The binder covers a surface built mostly of strands and loops, where charged side chains lie among tyrosines and aliphatic residues. It belongs to an HTH LytTR-type domain-containing protein from Bacillota.

Target sequence: MKYYKEVFKKRIAVKVKRQHRYLEINDIMYVESDKHVLNIHLKDSRVIQTTEKLSELEKTINSKRFIRCYQSYLVNMDYIKDAKTDFILSNDIRIPIRVRGRKEIIERYHKYYSAERMNDHL

The starting minibinder has 66 residues, arranged as two helices joined by a long loop, and cannot be placed on the target with confidence.

Starting sequence: NRLAILTRLYDLMEAYMDERYRERNGGADEDDDEEDEDNDPDSPNDPGARLFMRVHRAYRRAARAQ

In silico complex, binder last:
């Protein structure tokens, strides 16, 4: 019997203005840490702010699709369209890659991209 | 034009961060071990990294406003 391949949908709870909001991780384009808040940028251009630490959010997301390419950035690799000295996202925003270990970060993106193409329904 | 200026400033700050990394590694090839956080050019505690992030945030805001 043929196994149907589906993208696993995972929802996480984030604290927003003293309430919890549930977000599907596939909707998250990238997360930016700015002082004491995280800005969660969604694919529809909305921004959700939370007071959690980026390291804790990264652990909660717990997905190989997300890469910590800079101390203040966590990026969903599904939204990266190109990698040079930085990442270029599907909306043309450039996100920095840390200098230390940049080669390994870019390699991880290329491996992910190759694996995603192999897993494509086509 | 604000986006063009901020894009150029972001590029200059990237080059600055690259140069700080080379300066740190130019005299020693033993960086595979423990890192002194105060000397890491990408550290969130590094003043240069903080300035770089402020520049990038300004660039990003301008790029989103387009």
């Amino acid at each position: 019997m043929k196994y149907y391949k589906e993208v696993f949908k995972k929802r996480i709870a984030v604290k927003v203005k003293r309430q919890h909001r549930y977000l599907e991780i596939n909707d998250i384009m990238y997360v930016e840490s700015d002082k004491h808040v995280l800005n969660i940028h969604l694919k529809d251009s909305r921004v959700i702010q939370t007071t959690e630490k980026l390291s804790e959010l990264e652990k909660t997301i717990n997905s190989k699709r997300f890469i910590r390419c800079y101390q203040s950035y966590l990026v969903n690799m599904d939204y990266i369209k190109d990698a040079k000295t930085d990442f270029i996202l599907s909306n043309d925003i450039r996100i920095p890659i840390r200098v230390r270990g940049r080669k390994e970060i870019i390699e991880r993106y290329h491996k992910y991209y190759s694996a995603e193409r192999m897993n494509d329904h086509l | 034009n604000r986006l063009a200026i901020l894009t150029r400033l972001y590029d200059l700050m990237e080059a600055y961060m690259d140069e700080r990394y080379r300066e740190r590694n130019g005299g020693a090839d033993e960086d595979d071990d423990e890192e002194d956080e105060d000397n890491d050019p990408d550290s969130p505690n590094d003043p240069g990294a903080r300035l770089f992030m402020r520049v990038h945030r300004a660039y990003r805001r301008a790029a989103r406003a387009q």

Every structure here, and every verdict on whether binding rises, falls or holds, is computed rather than measured. Each design applies its substitutions to the current lead, the best binder so far.

## Proline at 35

What does E35P do in the binder's loop, where Glu35 has no reliable contacts to go by? The design scores about level with the start and is not kept. Pro35 only grazes the target's Arg100, and stiffening the loop here brings no evident benefit.

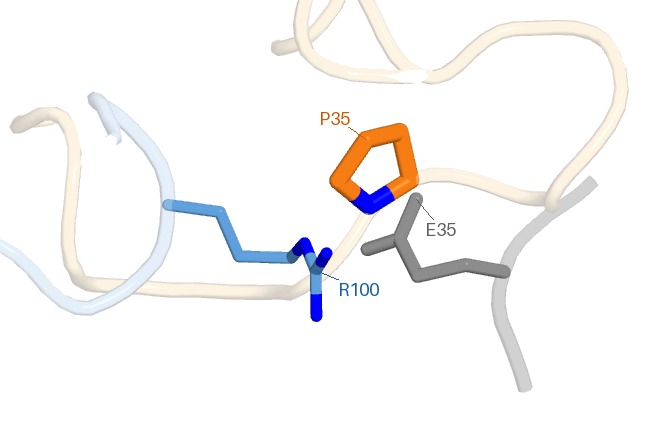
E35P near Arg100, with the old binder laid onto the new pose, the old side chain gray, the new one orange and target residues blue. The close-ups each come from a single predicted structure, whose polar contacts are dashed; the text goes by what most predictions agree on, which may be fewer bonds.

## Serine at 35

How does E35S, a small polar replacement for the same glutamate, compare? Predicted binding is again essentially unchanged, and the start remains the lead. Ser35 finds no lasting partner, suggesting that this position matters little.

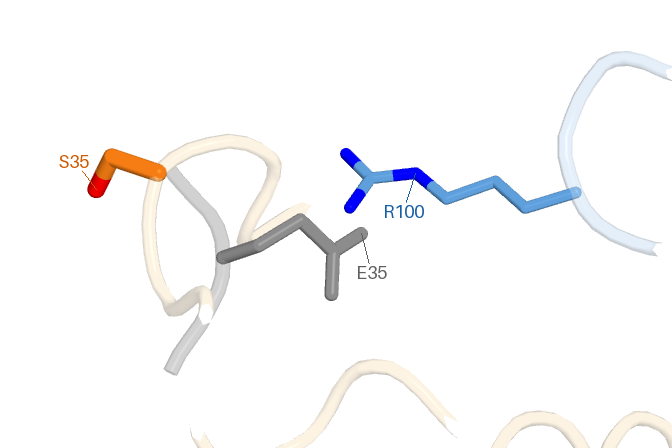
E35S beside the target's Arg100.

## Alanine at 42

What follows from D42A, which strips the charge from a loop aspartate with no established contacts? The design is a poorer predicted binder. Its placement is still uncertain, so contacts cannot explain why.

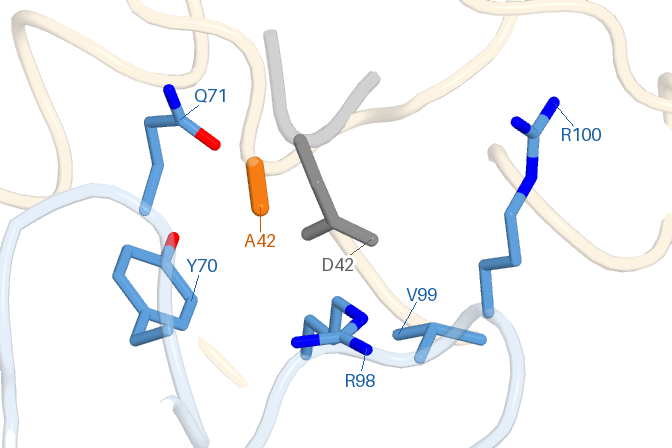
D42A with the target's Tyr70, Gln71, Arg98, Val99 and Arg100.

## Tyrosine at 52

How does F52Y fare, adding a hydroxyl to a ring in the second helix whose partners are still unknown? It scores below the start. No trustworthy pose emerges to supply a reason.

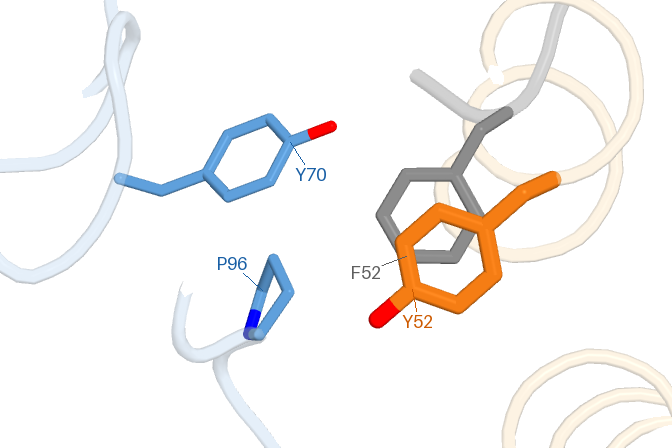
F52Y with the target's Tyr70 and Pro96.

## Positions 21 and 44

What happens when Y21Q in the first helix accompanies P44T in the loop, neither old residue having dependable contacts? Together they make a poorer predicted binder. The pose stays unresolved, and neither substitution can be singled out.

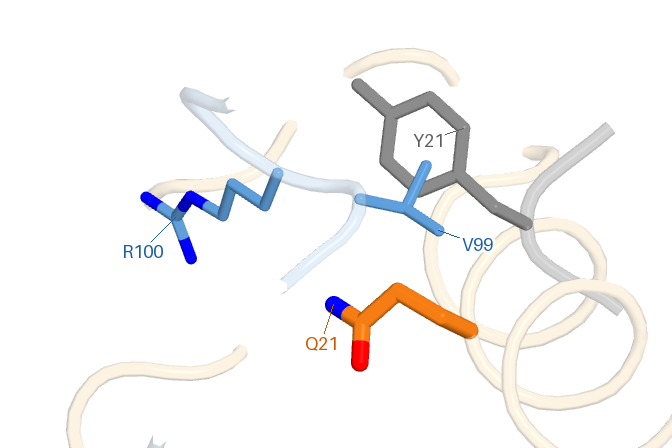
Y21Q with the target's Val99 and Arg100.

## Positions 42 and 60

And D42W with R60S, replacing a loop aspartate and a second-helix arginine whose contacts are likewise undetermined? This pair scores below the start. With two changes and no settled placement, the cause remains open.

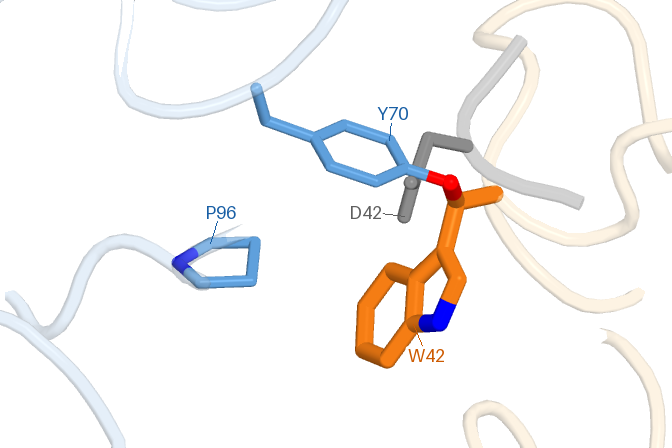
D42W near the target's Tyr70 and Pro96, with the old binder laid onto the new pose.

## Glutamine at 14

What comes of E14Q, which neutralizes a first-helix glutamate with no known partner? The design is a better predicted binder and becomes the current lead. It now has a defined pose, with Gln14 hydrogen-bonding to the target's Arg94. The target's Asp86 is also nearby, so removing a negative charge may relieve repulsion.

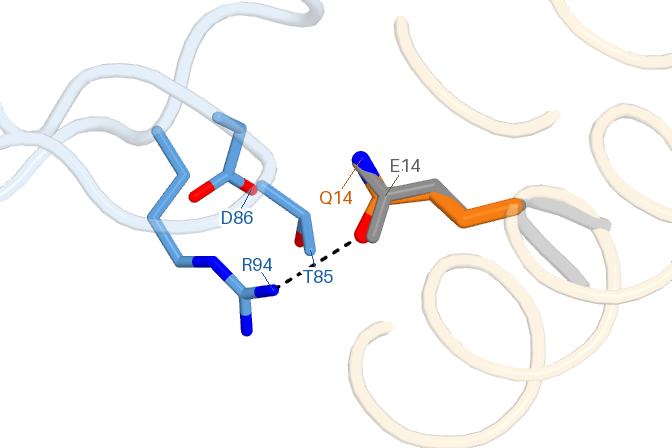
E14Q with the target's Thr85, Asp86 and Arg94.

## Leucine at 57

In the second helix, Arg57 lies against the target's Glu32 and Asp34, forms salt bridges with both and hydrogen-bonds to the backbone of its Ser33. What does R57L do? It scores below the current lead. Leu57 merely brushes the two acids and the target's Tyr73, probably because a short hydrocarbon cannot replace a long cation. Elsewhere, the binder's Asp42 and Met53 lose packing, and its Gln14 switches from the target's Arg94 to Thr85 and Asp86.

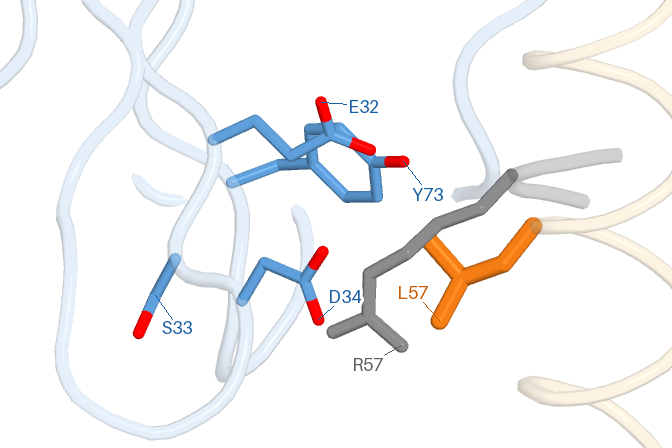
R57L with the target's Glu32, Ser33, Asp34 and Tyr73.

## Valine at 41

What about P41V, at a loop proline that makes no consistent contact with the target? This is a better predicted binder and takes over as lead. Val41 nestles against the target's Val99, a hydrophobic pairing that plausibly anchors the loop. The binder's Arg64 also gains packing on the target's His41, while its Glu35 loses a salt bridge to the target's Arg100.

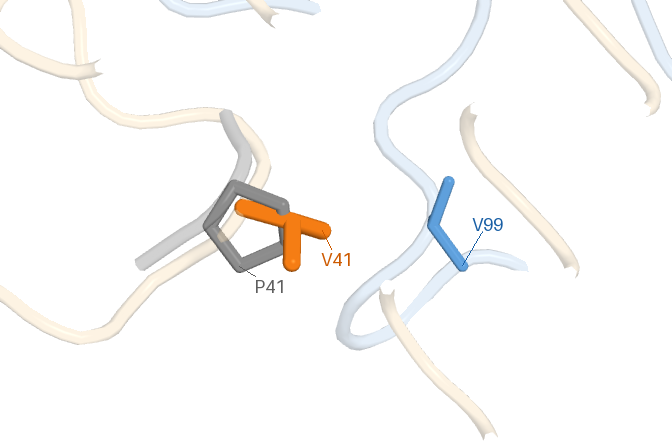
P41V with the target's Val99.

## Positions 18 and 64

Asp18 in the first helix forms a salt bridge with the target's Arg102, while Arg64 in the second rests on the target's His41 and hydrogen-bonds to its Ser45 backbone. How do D18Y and R64E fare together? The design scores above the current lead, and both are carried forward. Tyr18 only skims the target's Val99, whereas Glu64 hydrogen-bonds to the target's Tyr30 and packs against its Ile93. The binder's Gln14 loses its bond to the target's Arg94. Glu64's contacts may help, but neither substitution is tested alone.

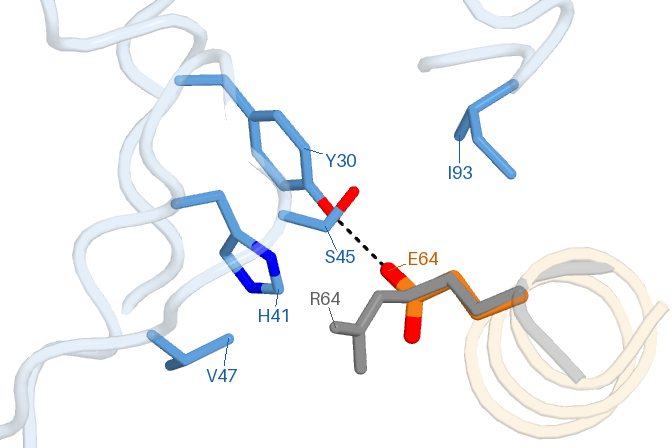
R64E with the target's Tyr30, His41, Ser45, Val47 and Ile93.

## Threonine at 36

Does D36T matter, given that the loop's Asp36 just grazes the target's Arg100? Predicted binding holds about steady, and the lead stays. Thr36 has no persistent contact, so the old one probably contributed little.

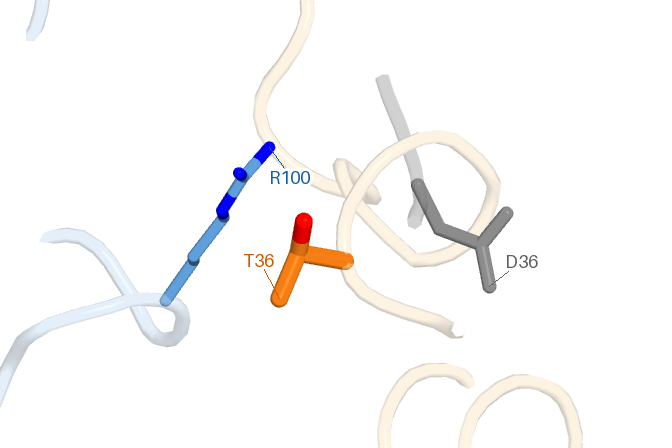
D36T near the target's Arg100, with the old binder laid onto the new pose.

## Isoleucine at 63

Ala63 in the second helix hardly reaches the target's Ile93, so what does the larger side chain of A63I bring? A poorer predicted binder results. Ile63 does pack against that isoleucine, so the contacts do not explain the decline. A β-branched residue may suit the helix less well than alanine.

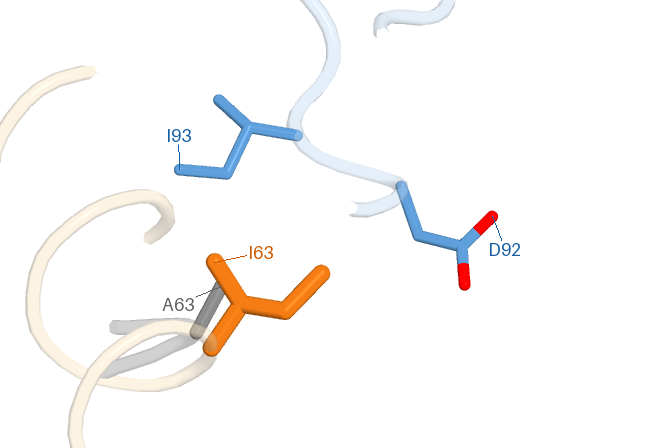
A63I with the target's Asp92 and Ile93.

## Glutamine at 36

What if D36Q puts a longer, neutral side chain where Asp36 brushes the target's Arg100? The design scores on a par with the current lead and is set aside. Gln36 touches that arginine just as lightly, and the binder's Asp42 gains a hydrogen bond to the target's Tyr70. The charge at 36 again seems dispensable.

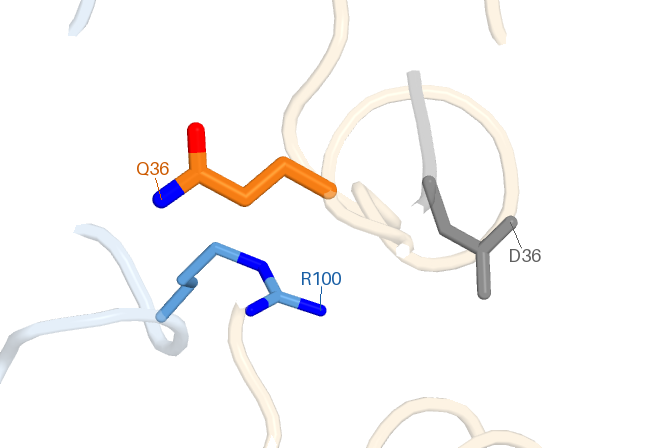
D36Q with the target's Arg100.

## Positions 59 and 64

In the second helix, Tyr59 lies on the target's Arg94 and hydrogen-bonds to its backbone, while Glu64 contacts the target's Tyr30 and Ile93. What do Y59W and E64L do together? Predicted binding is about the same, so the lead stands. Both residues give up their hydrogen bonds, but both pack against the target's Ile93, and Trp59 still covers its Arg94. The binder's Gln14 gains a bond to the target's Thr85, while its Arg57, Arg60 and Arg61 each lose a contact. Gains and losses may roughly cancel.

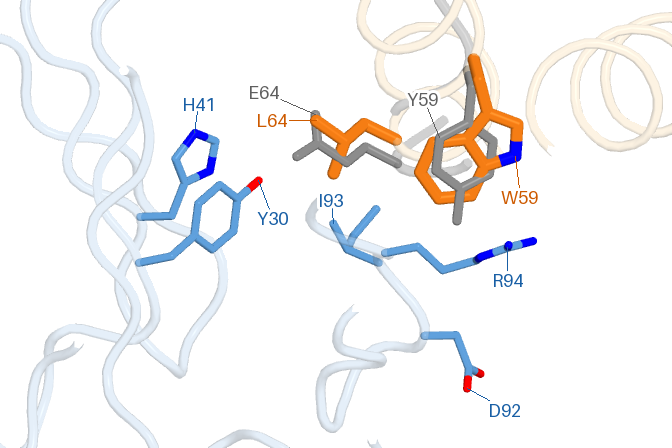
Y59W and E64L with the target's Tyr30, His41, Asp92, Ile93 and Arg94.

## Tryptophan at 56

His56 in the second helix sits against the target's Tyr73, Ile95 and Pro96, hydrogen-bonding to that tyrosine and to the backbone of its Arg94. What is the effect of H56W? The design is a far poorer predicted binder. Trp56 keeps the packing and the backbone bond but loses the tyrosine bond. The binder's Phe52 and Arg57 also shed contacts, suggesting that the larger ring disturbs how the helix sits.

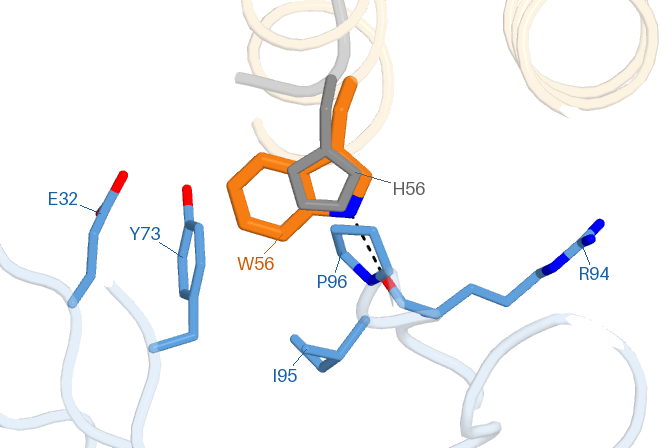
H56W with the target's Glu32, Tyr73, Arg94, Ile95 and Pro96.

## Isoleucine at 21

How does Y21I fare, where the first helix's Tyr21 rests on the target's Val99 and Arg100? It scores below the current lead. Ile21 meets the same two residues, but the binder's Val41 loses its packing on the target's Val99, and its Asp42 on the target's Tyr70. The aromatic ring may help hold the loop in place.

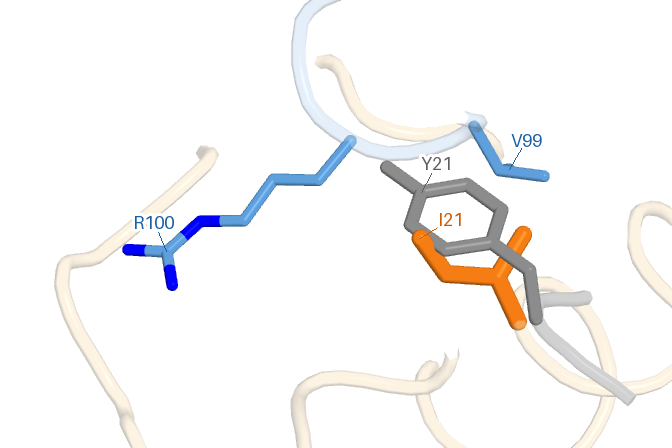
Y21I with the target's Val99 and Arg100.

## Asparagine at 11

Asp11 in the first helix forms a salt bridge with the target's Arg94, so what does D11N change? There is little difference in predicted binding, and the lead is retained. Asn11 hydrogen-bonds to the same arginine, and the binder's Gln14 adds a bond to the target's Thr85. A neutral polar partner appears sufficient here.

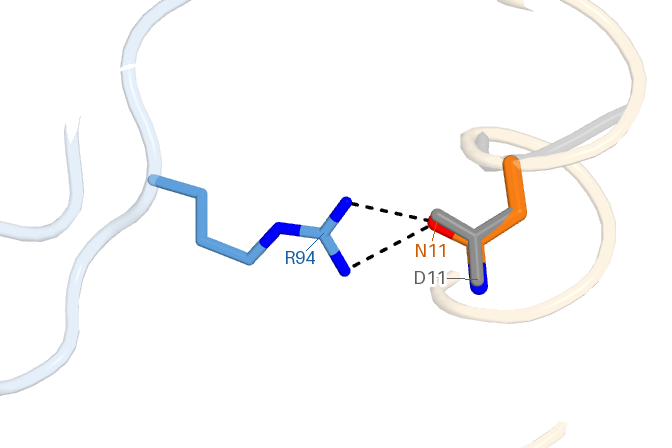
D11N with the target's Arg94.

## Tryptophan at 57

What does R57W make of the arginine that bridges the target's Glu32 and Asp34 and bonds to its Ser33 backbone? It scores below the current lead. Trp57 packs against the glutamate but forms none of those polar links. The binder's Arg60 gains a hydrogen bond to the target's Tyr30, while its Asp42, Met53 and His56 lose contacts. As with leucine, the missing positive charge is the likely cost.

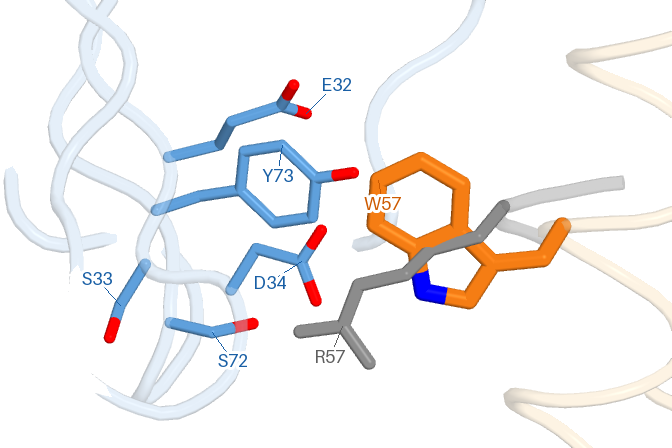
R57W with the target's Glu32, Ser33, Asp34, Ser72 and Tyr73.

## What the target asks of a binder

The best design carries E14Q, D18Y, P41V and R64E. It is a far better predicted binder than the start, with a confidently modelled interface.

Its sequence: NRLAILTRLYDLMQAYMYERYRERNGGADEDDDEEDEDNDVDSPNDPGARLFMRVHRAYRRAAEAQ

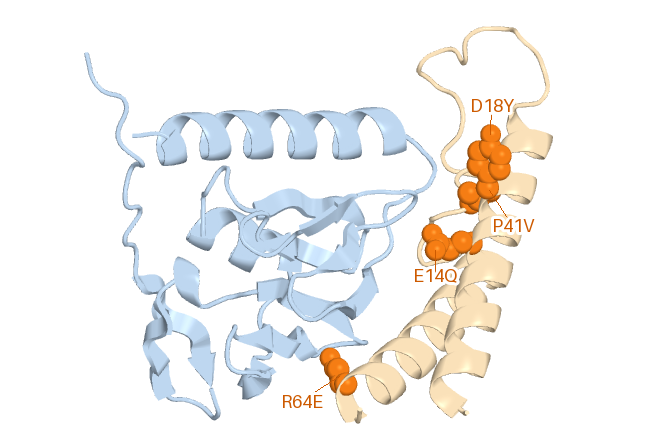
The whole final complex, with the target pale blue, the binder pale orange and side chains that differ from the start as orange spheres.

The predictions favor a second helix with a compact, hydrogen-bonding histidine at 56 against the target's Tyr73, and an arginine at 57 facing the target's Glu32 and Asp34. The binder's Arg60 and Arg61 add salt bridges to those acids, and its Phe52 and Met53 cover the target's Tyr70. At 59 and 64, tyrosine with glutamate and tryptophan with leucine serve about equally along the target's Ile93 and Arg94.

In the first helix, they favor a polar residue at 11 for the target's Arg94, and neutral glutamine at 14, which in the best design hydrogen-bonds to the target's Asp86. Around the target's Val99 and Arg100, they favor an aromatic ring at binder position 21, a small hydrophobic side chain at 41 and an aspartate at 42 that bonds to the target's backbone.

Binder positions 35 and 36 tolerate the substitutions tried. The predictions argue against tryptophan at 56 above all, and also against uncharged hydrophobic residues at 57, isoleucine at 21 or 63 and, judged on the uncertain starting pose, alanine at 42 or tyrosine at 52.